# Designing a minibinder against a TrkA-N domain-containing protein

The target is a TrkA-N domain-containing protein from Halobacteria.

Target sequence: MADISAIVAGPDAEDLAGELESHDVAVSHIDGAVTGGTLDDAGIDDAALFVLTDLTEATGIAVAKERNPDVRAIVYATETLPEFAKGQTDLAVDPDLLSAAVVADELVADA

Starting binder sequence: SEREREVLRAFRRNLIQLISKHKDDFTEEEKEFLKELAKAVDNVDELIKLFARSGIFEDLLEKYGNEDFREAVKRVLALQ

Predicted complex (target, then binder):
């Protein structure tokens, strides 16, 4: 069993989940709305990483932090980060600038 | 060498933090340069060529750089 678990919420065209799994991170996916319920079902209480790729669900960052104050919140999206989310986001990355492989390496090194 | 790897790893970390902190603030020209820089993080010779590229890297340092990032750059330059 992996020592670290992560949640990936939203589309994952760059296969960040696969890169994380190559580092033995257990990844759960949320395909739709990011709510207390979907976060609980994805294992937020034990997650080291919460990755958001769909910024229409950016309010989910606050819900994730409320459930697990120690979770690291990562935005992996090209869109502008809403102002309300900036203070809650631990790492905000444009996929056009940094590959999923580089990001996964960094996230695991810091976990 | 192990020292070289340590220096490059520290540079990569600082670059990622800088890119993250200013995610929505870069111009298109700055983004294109940052893409080149991100591709070169494991190659000392390429990094040094990019650092020496007149104007753009110096302007990036003035706009976005901090003491930690400047130190990471100095350590890479010292590998020559």
């Amino acid at each position: 069993m992996a020592d670290i678990s992560a949640i990936v919420a939203g589309p994952d065209a760059e296969d960040l989940a696969g890169e994380l799994e190559s580092h033995d991170v257990a990844v759960s996916h949320i395909d739709g709305a990011v709510t207390g319920g979907t976060l609980d079902d994805a294992g937020i209480d034990d997650a080291a990483l919460f990755v958001l790729t769909d910024l229409t669900e950016a309010t989910g960052i606050a819900v994730a932090k409320e459930r697990n104050p120690d979770v690291r919140a990562i935005v992996y999206a090209t869109e502008t980060l809403p102002e309300f989310a900036k203070g809650q986001t631990d790492l905000a990355v444009d996929p056009d600038l940094l590959s999923a492989a580089v990001v996964a390496d960094e996230l695991v090194a810091d976990a | 060498s192990e020292r070289e790897r340590e220096v490059l790893r520290a540079f990569r970390r600082n670059l990622i933090q800088l890119i993250s902190k200013h995610k929505d603030d870069f111009t298109e020209e700055e983004k294109e340069f940052l893409k080149e820089l991100a591709k070169a993080v494991d190659n000392v010779d390429e990094l040094i060529k990019l650092f020496a590229r007149s104007g753009i890297f110096e302007d990036l340092l003035e706009k976005y750089g901090n003491e930690d990032f400047r130190e990471a750059v100095k350590r890479v330059l010292a590998l020559q």

All structures and changes in binding described here are computational predictions, not measurements.

## 1. R12K/R13Y/I19R/K35W

Binder R12 forms a salt bridge with target D105, and binder R13 with target E106 and D110. Binder I19 rests on target L98, and binder K35 on target D96 and L97. What happens when all four are replaced?

Result: The modelled interaction gets far weaker than the starting design's. No reliable pose emerges, so there are no new contacts to read, and no single replacement can be blamed.

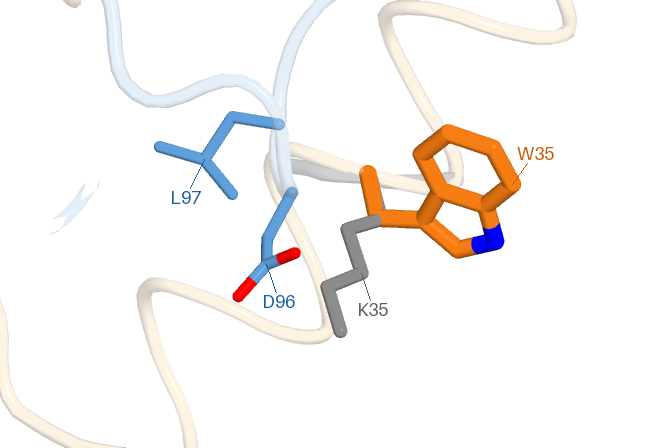
K35W near target D96 and L97, with the variant overlaid on the earlier pose (old side chain gray, new orange, target residues blue). Only one of the repeated predictions is pictured each time, with dashes for its possible hydrogen bonds; the text goes by what most predictions agree on, which may be fewer bonds.

## 2. K23R

Binder loop residue K23 hydrogen-bonds to the backbone of target A77 and E79 and touches A92 and V93. How does arginine compare?

Result: It comes out behind in the prediction. Arginine adds backbone hydrogen bonds to target T78 and V93, but binder D24 loses its bond to target L81, and binder K35 leaves target D96. The larger group may fit less comfortably despite its extra bonds.

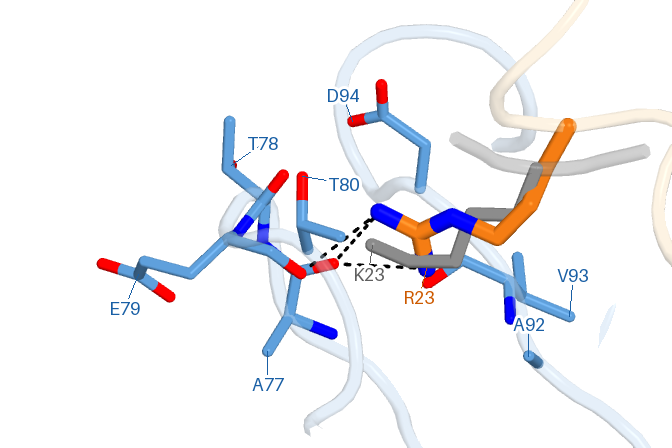
K23R beside target A77 to T80 and A92 to D94.

## 3. A38G

A38, in binder helix 2, only grazes target L97 and L98. What does removing its methyl group do?

Result: The modelled interaction gets stronger, and this variant becomes the running best. Glycine itself makes little contact, but binder R12 now reaches target V102, binder I19 meets target L97, and binder K23 bonds to the target T78 backbone. Although binder K23 and K35 give up some packing, the smaller residue may let the helices settle better against the target.

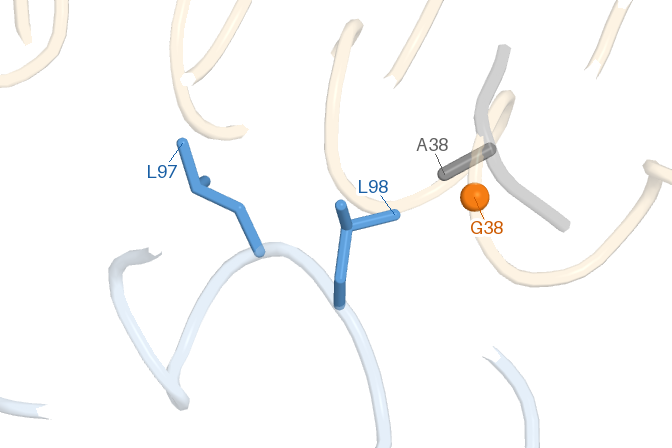
A38G near target L97 and L98.

## 4. K23R with G38 in place

Binder K23 now bonds to the backbone of target A77, T78 and E79 and touches A92. How does arginine fare in this setting?

Result: The replacement is again expected to hurt. Arginine keeps the same partners and binder K35 regains its packing, while binder D24 again loses its bond to target L81. Lysine's compact charged tip may suit this stretch of backbone better.

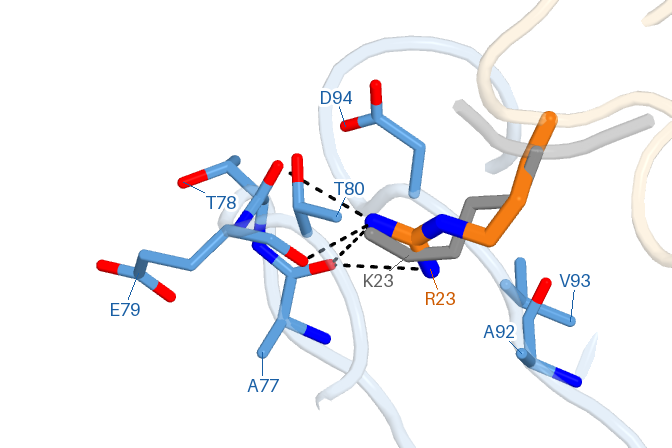
K23R among target A77 to T80 and A92 to D94.

## 5. H22Y

H22, in binder helix 1, has no lasting contact with the target. Does tyrosine change anything?

Result: Predicted binding stays about the same, and H22 is kept. Tyrosine does not engage the target either, which probably explains the indifference.

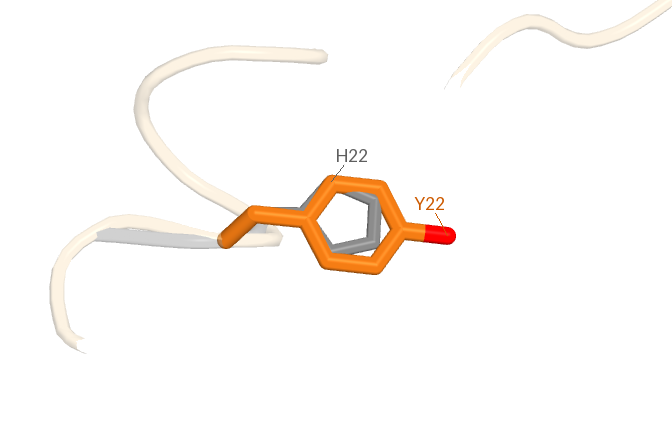
H22Y, with no target residue near enough to draw.

## 6. L34I

L34, in binder helix 2, lies against target L97. What follows from switching to its isomer, isoleucine?

Result: The variant comes out about level in the prediction and is not adopted. Isoleucine still meets target L97, suggesting that either hydrophobic shape serves. Binder D24's bond to target L81 disappears here too, so that loss alone is unlikely to explain the K23R outcomes.

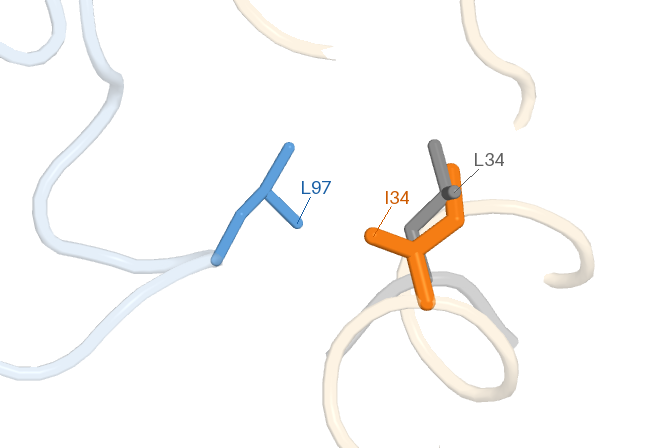
L34I next to target L97.

## 7. K35L

In the running best, helix 2 residue K35 merely brushes target D96 and L97. What if it becomes a hydrophobic leucine?

Result: This is expected to be a weaker binder. Leucine settles on target L97, but binder L34 loses its own contact there, and the contacts of binder K23 and D24 shift. The new packing may simply displace the old, and removing a positive charge near target D96 could also cost something.

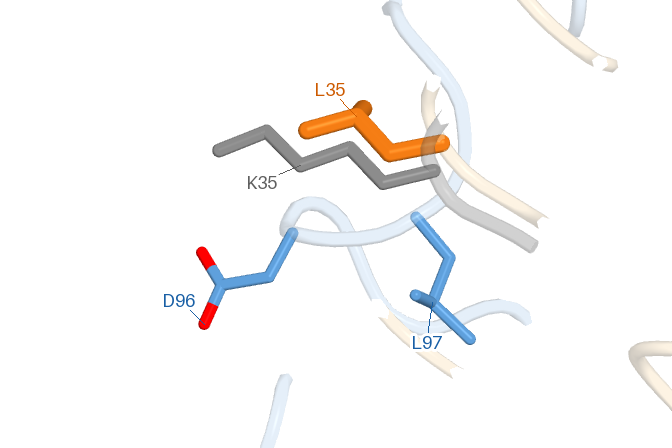
K35L beside target D96 and L97.

## 8. E71R

E71, in binder helix 5, makes no consistent target contact. What does reversing its charge do?

Result: The modelled interaction is essentially unchanged, and E71 stays. Arginine finds no partner, presumably because it is too far from the target's acidic residues.

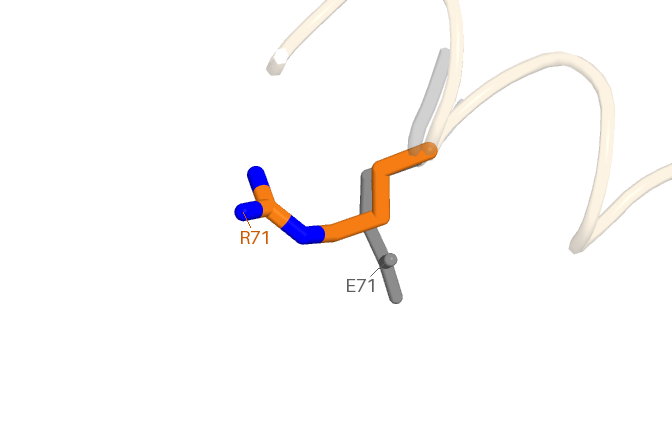
E71R, with no target residue close enough to show.

## 9. I16V/D24E/I56V/R70K

I16, in binder helix 1, sits against target L91, L98 and E106. Binder loop residue D24 touches target T80 and bonds to the L81 backbone. Binder I56 (helix 4) and R70 (helix 5) have no stable target contact. How do four conservative replacements add up?

Result: The variant comes out ahead in the prediction and becomes the running best. Valine keeps isoleucine's partners, while binder E24 hydrogen-bonds to target T80 instead of L81. Binder K23 gains contact with target D94, although binder R12 loses its salt bridge to target D105 and binder D42 approaches that like charge. A better fit at position 16 or 24 is plausible, but no replacement is tested alone.

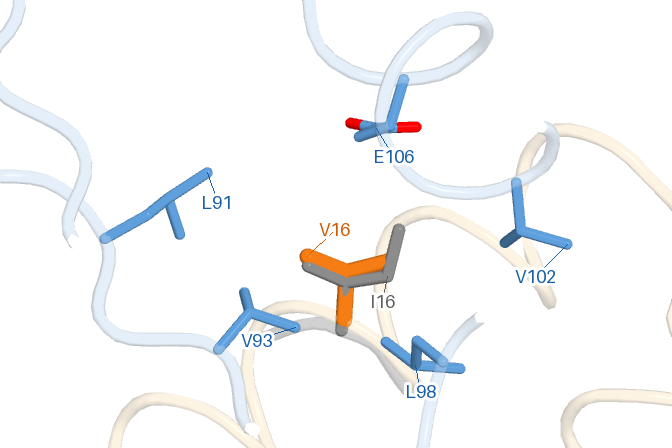
I16V among target L91, V93, L98, V102 and E106.

## 10. R12Q

R12, in binder helix 1, now lies along target V102, D105 and E106, forming a salt bridge with E106. What happens with neutral glutamine?

Result: The modelled interaction gets weaker. Glutamine retains only the contact with target V102, and binder V41 loses its hold on that residue. This acidic part of the target probably favors arginine's reach and positive charge.

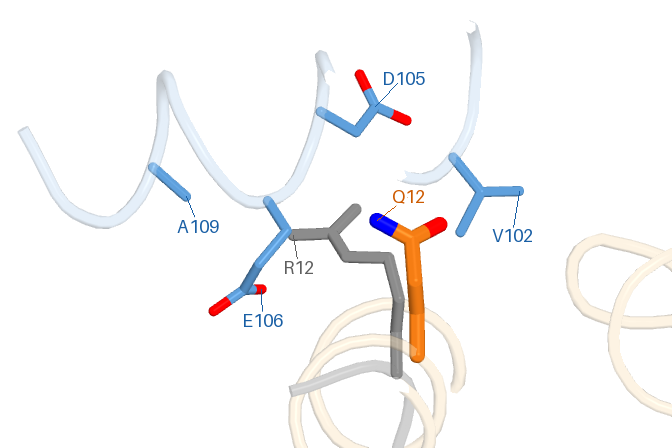
R12Q near target V102, D105, E106 and A109.

## 11. V16K

Binder V16 touches both the hydrophobic L91 and L98 and the acidic E106 of the target. How does lysine do in these mixed surroundings?

Result: It is expected to hurt greatly. Lysine forms salt bridges with target E106 and D110 but loses L98, and binder R12 and R13 lose some packing. The new charge pairs apparently cannot repay the cost of putting a charge against a hydrophobic patch.

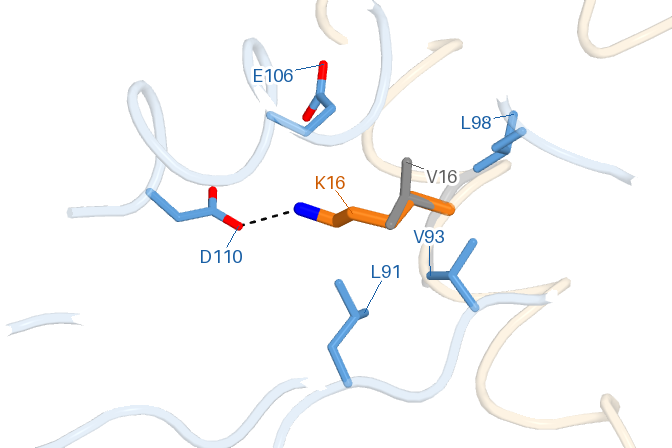
V16K with target L91, V93, L98, E106 and D110.

## 12. F26A

Binder loop residue F26 leans on target L97. What is the effect of trimming it to alanine?

Result: The variant falls far behind in the prediction. Alanine no longer reaches the target, and binder K23 loses its bonds to target T78 and E79 and its contact with D94. Gains elsewhere, including a salt bridge from binder E24 to target K86, do not compensate. The ring may both cover target L97 and hold the binder loop in position.

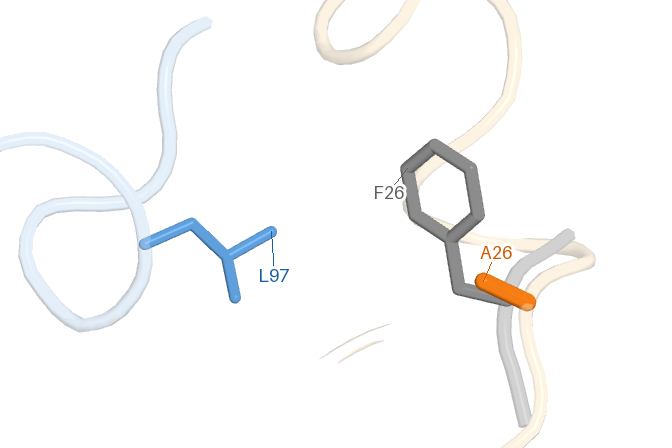
F26A beside target L97.

## 13. R12W/S20W/F26W/G38I

Binder R12 pairs with target E106, and binder S20, in helix 1, touches target L91 and bonds to the A92 backbone. Binder F26 rests on target L97, while binder G38 skims target L97, L98 and V102. What does adding bulk at all four do?

Result: A much weaker binder is expected, and no dependable pose is found. Crowding is a reasonable guess, but the individual effects cannot be separated.

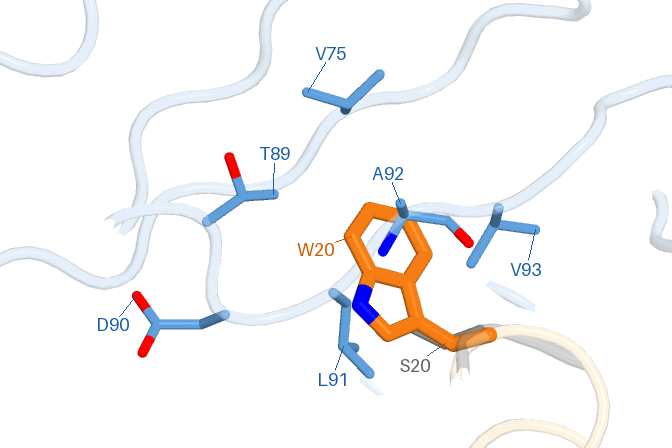
S20W near target V75 and T89 to V93, with the variant overlaid on the earlier pose.

## 14. L15K

L15, in binder helix 1, makes only glancing contact with target L98. How does lysine fare here?

Result: The modelled interaction gets much weaker. Lysine also just grazes target L98, while binder R12 moves its salt bridge from target E106 to D105 and binder V41 leaves target V102. These shifts hardly explain so large an effect; leucine may support the binder's own hydrophobic core.

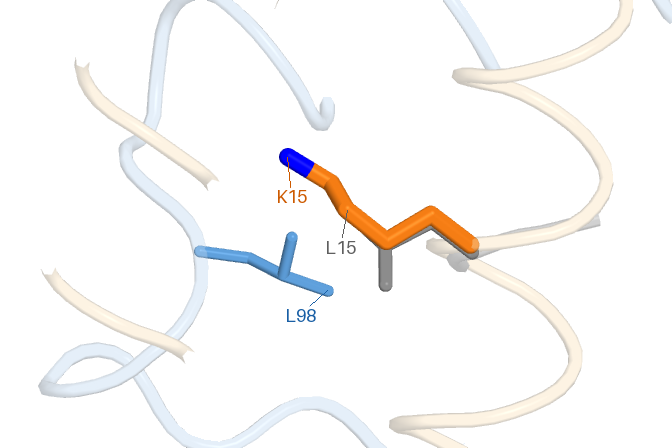
L15K near target L98.

## 15. V16A/S20D/K23P/K31R

Binder V16 sits on target L91, L98 and E106. Binder S20 bonds to the target backbone at A92, and binder K23 does so at A77 to E79. K31, in binder helix 2, touches target L97. What comes of replacing them together?

Result: The combination is expected to hurt severely and yields no trustworthy pose. Proline cannot donate lysine's hydrogen bonds, aspartate pairs poorly with backbone carbonyls, and alanine offers less hydrophobic surface. Any of these could contribute.

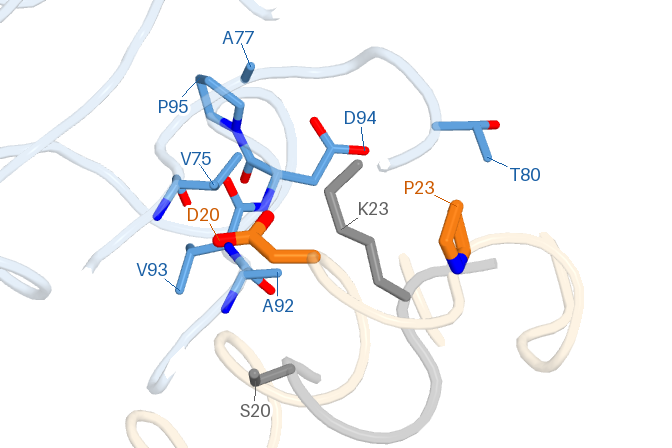
K23P and S20D near target A77, T80 and A92 to P95, with the variant overlaid on the earlier pose.

## 16. L34A

Binder L34 contacts target L97 from helix 2. What happens when it is shortened to alanine?

Result: The variant comes out behind in the prediction. Alanine scarcely reaches target L97, binder I19 also loses that contact, and binder K23 loses its bonds to target A77 and T78. Since isoleucine is tolerated, hydrophobic bulk seems to matter more here than exact shape.

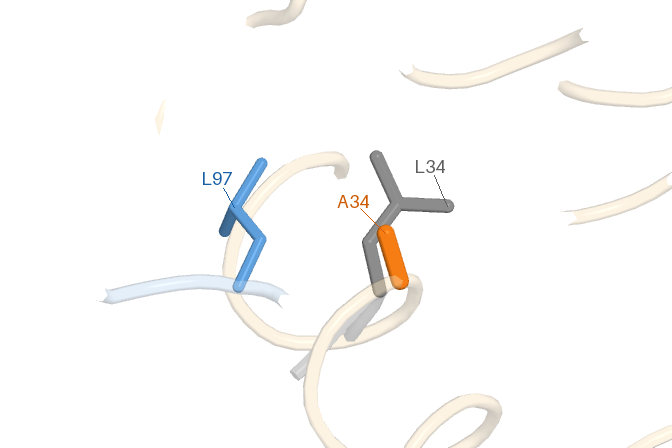
L34A next to target L97.

## The resulting design

The best design overall carries A38G and I16V/D24E/I56V/R70K. It is expected to be a far stronger binder than the starting design, and its interface is predicted with confidence.

Final binder sequence: SEREREVLRAFRRNLVQLISKHKEDFTEEEKEFLKELGKAVDNVDELIKLFARSGVFEDLLEKYGNEDFKEAVKRVLALQ

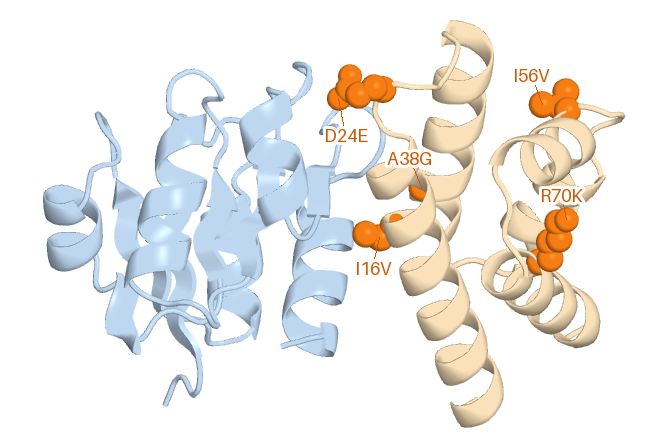
The final complex, with the target pale blue, the binder pale orange and side chains that differ from the start as orange spheres.

## What does this target want from a binder?

The predictions favor hydrophobic cover for target L91, L97 and L98. On the binder, that means an aliphatic residue such as valine at 16, isoleucine at 19, phenylalanine at 26, and leucine or isoleucine at 34. Binder K31 adds contact with target L97, and binder V41 with target V102. Glycine is preferred to alanine at binder position 38.

Around that patch, they favor positive charge and hydrogen-bond donors. Binder R12 and R13 pair with target E106 and D110, binder S20 and K23 bond to the target backbone, and binder E24 bonds to target T80. Binder positions 13, 19, 20, 24, 31 and 41 are never changed alone, so their roles are inferred mainly from contacts.

The predictions argue against lysine at binder position 15 or 16, glutamine at 12, arginine at 23, leucine at 35, alanine at 26 or 34, and several drastic interface replacements at once. An extra salt bridge or hydrogen bond is not expected to help when it comes at the expense of the surrounding fit.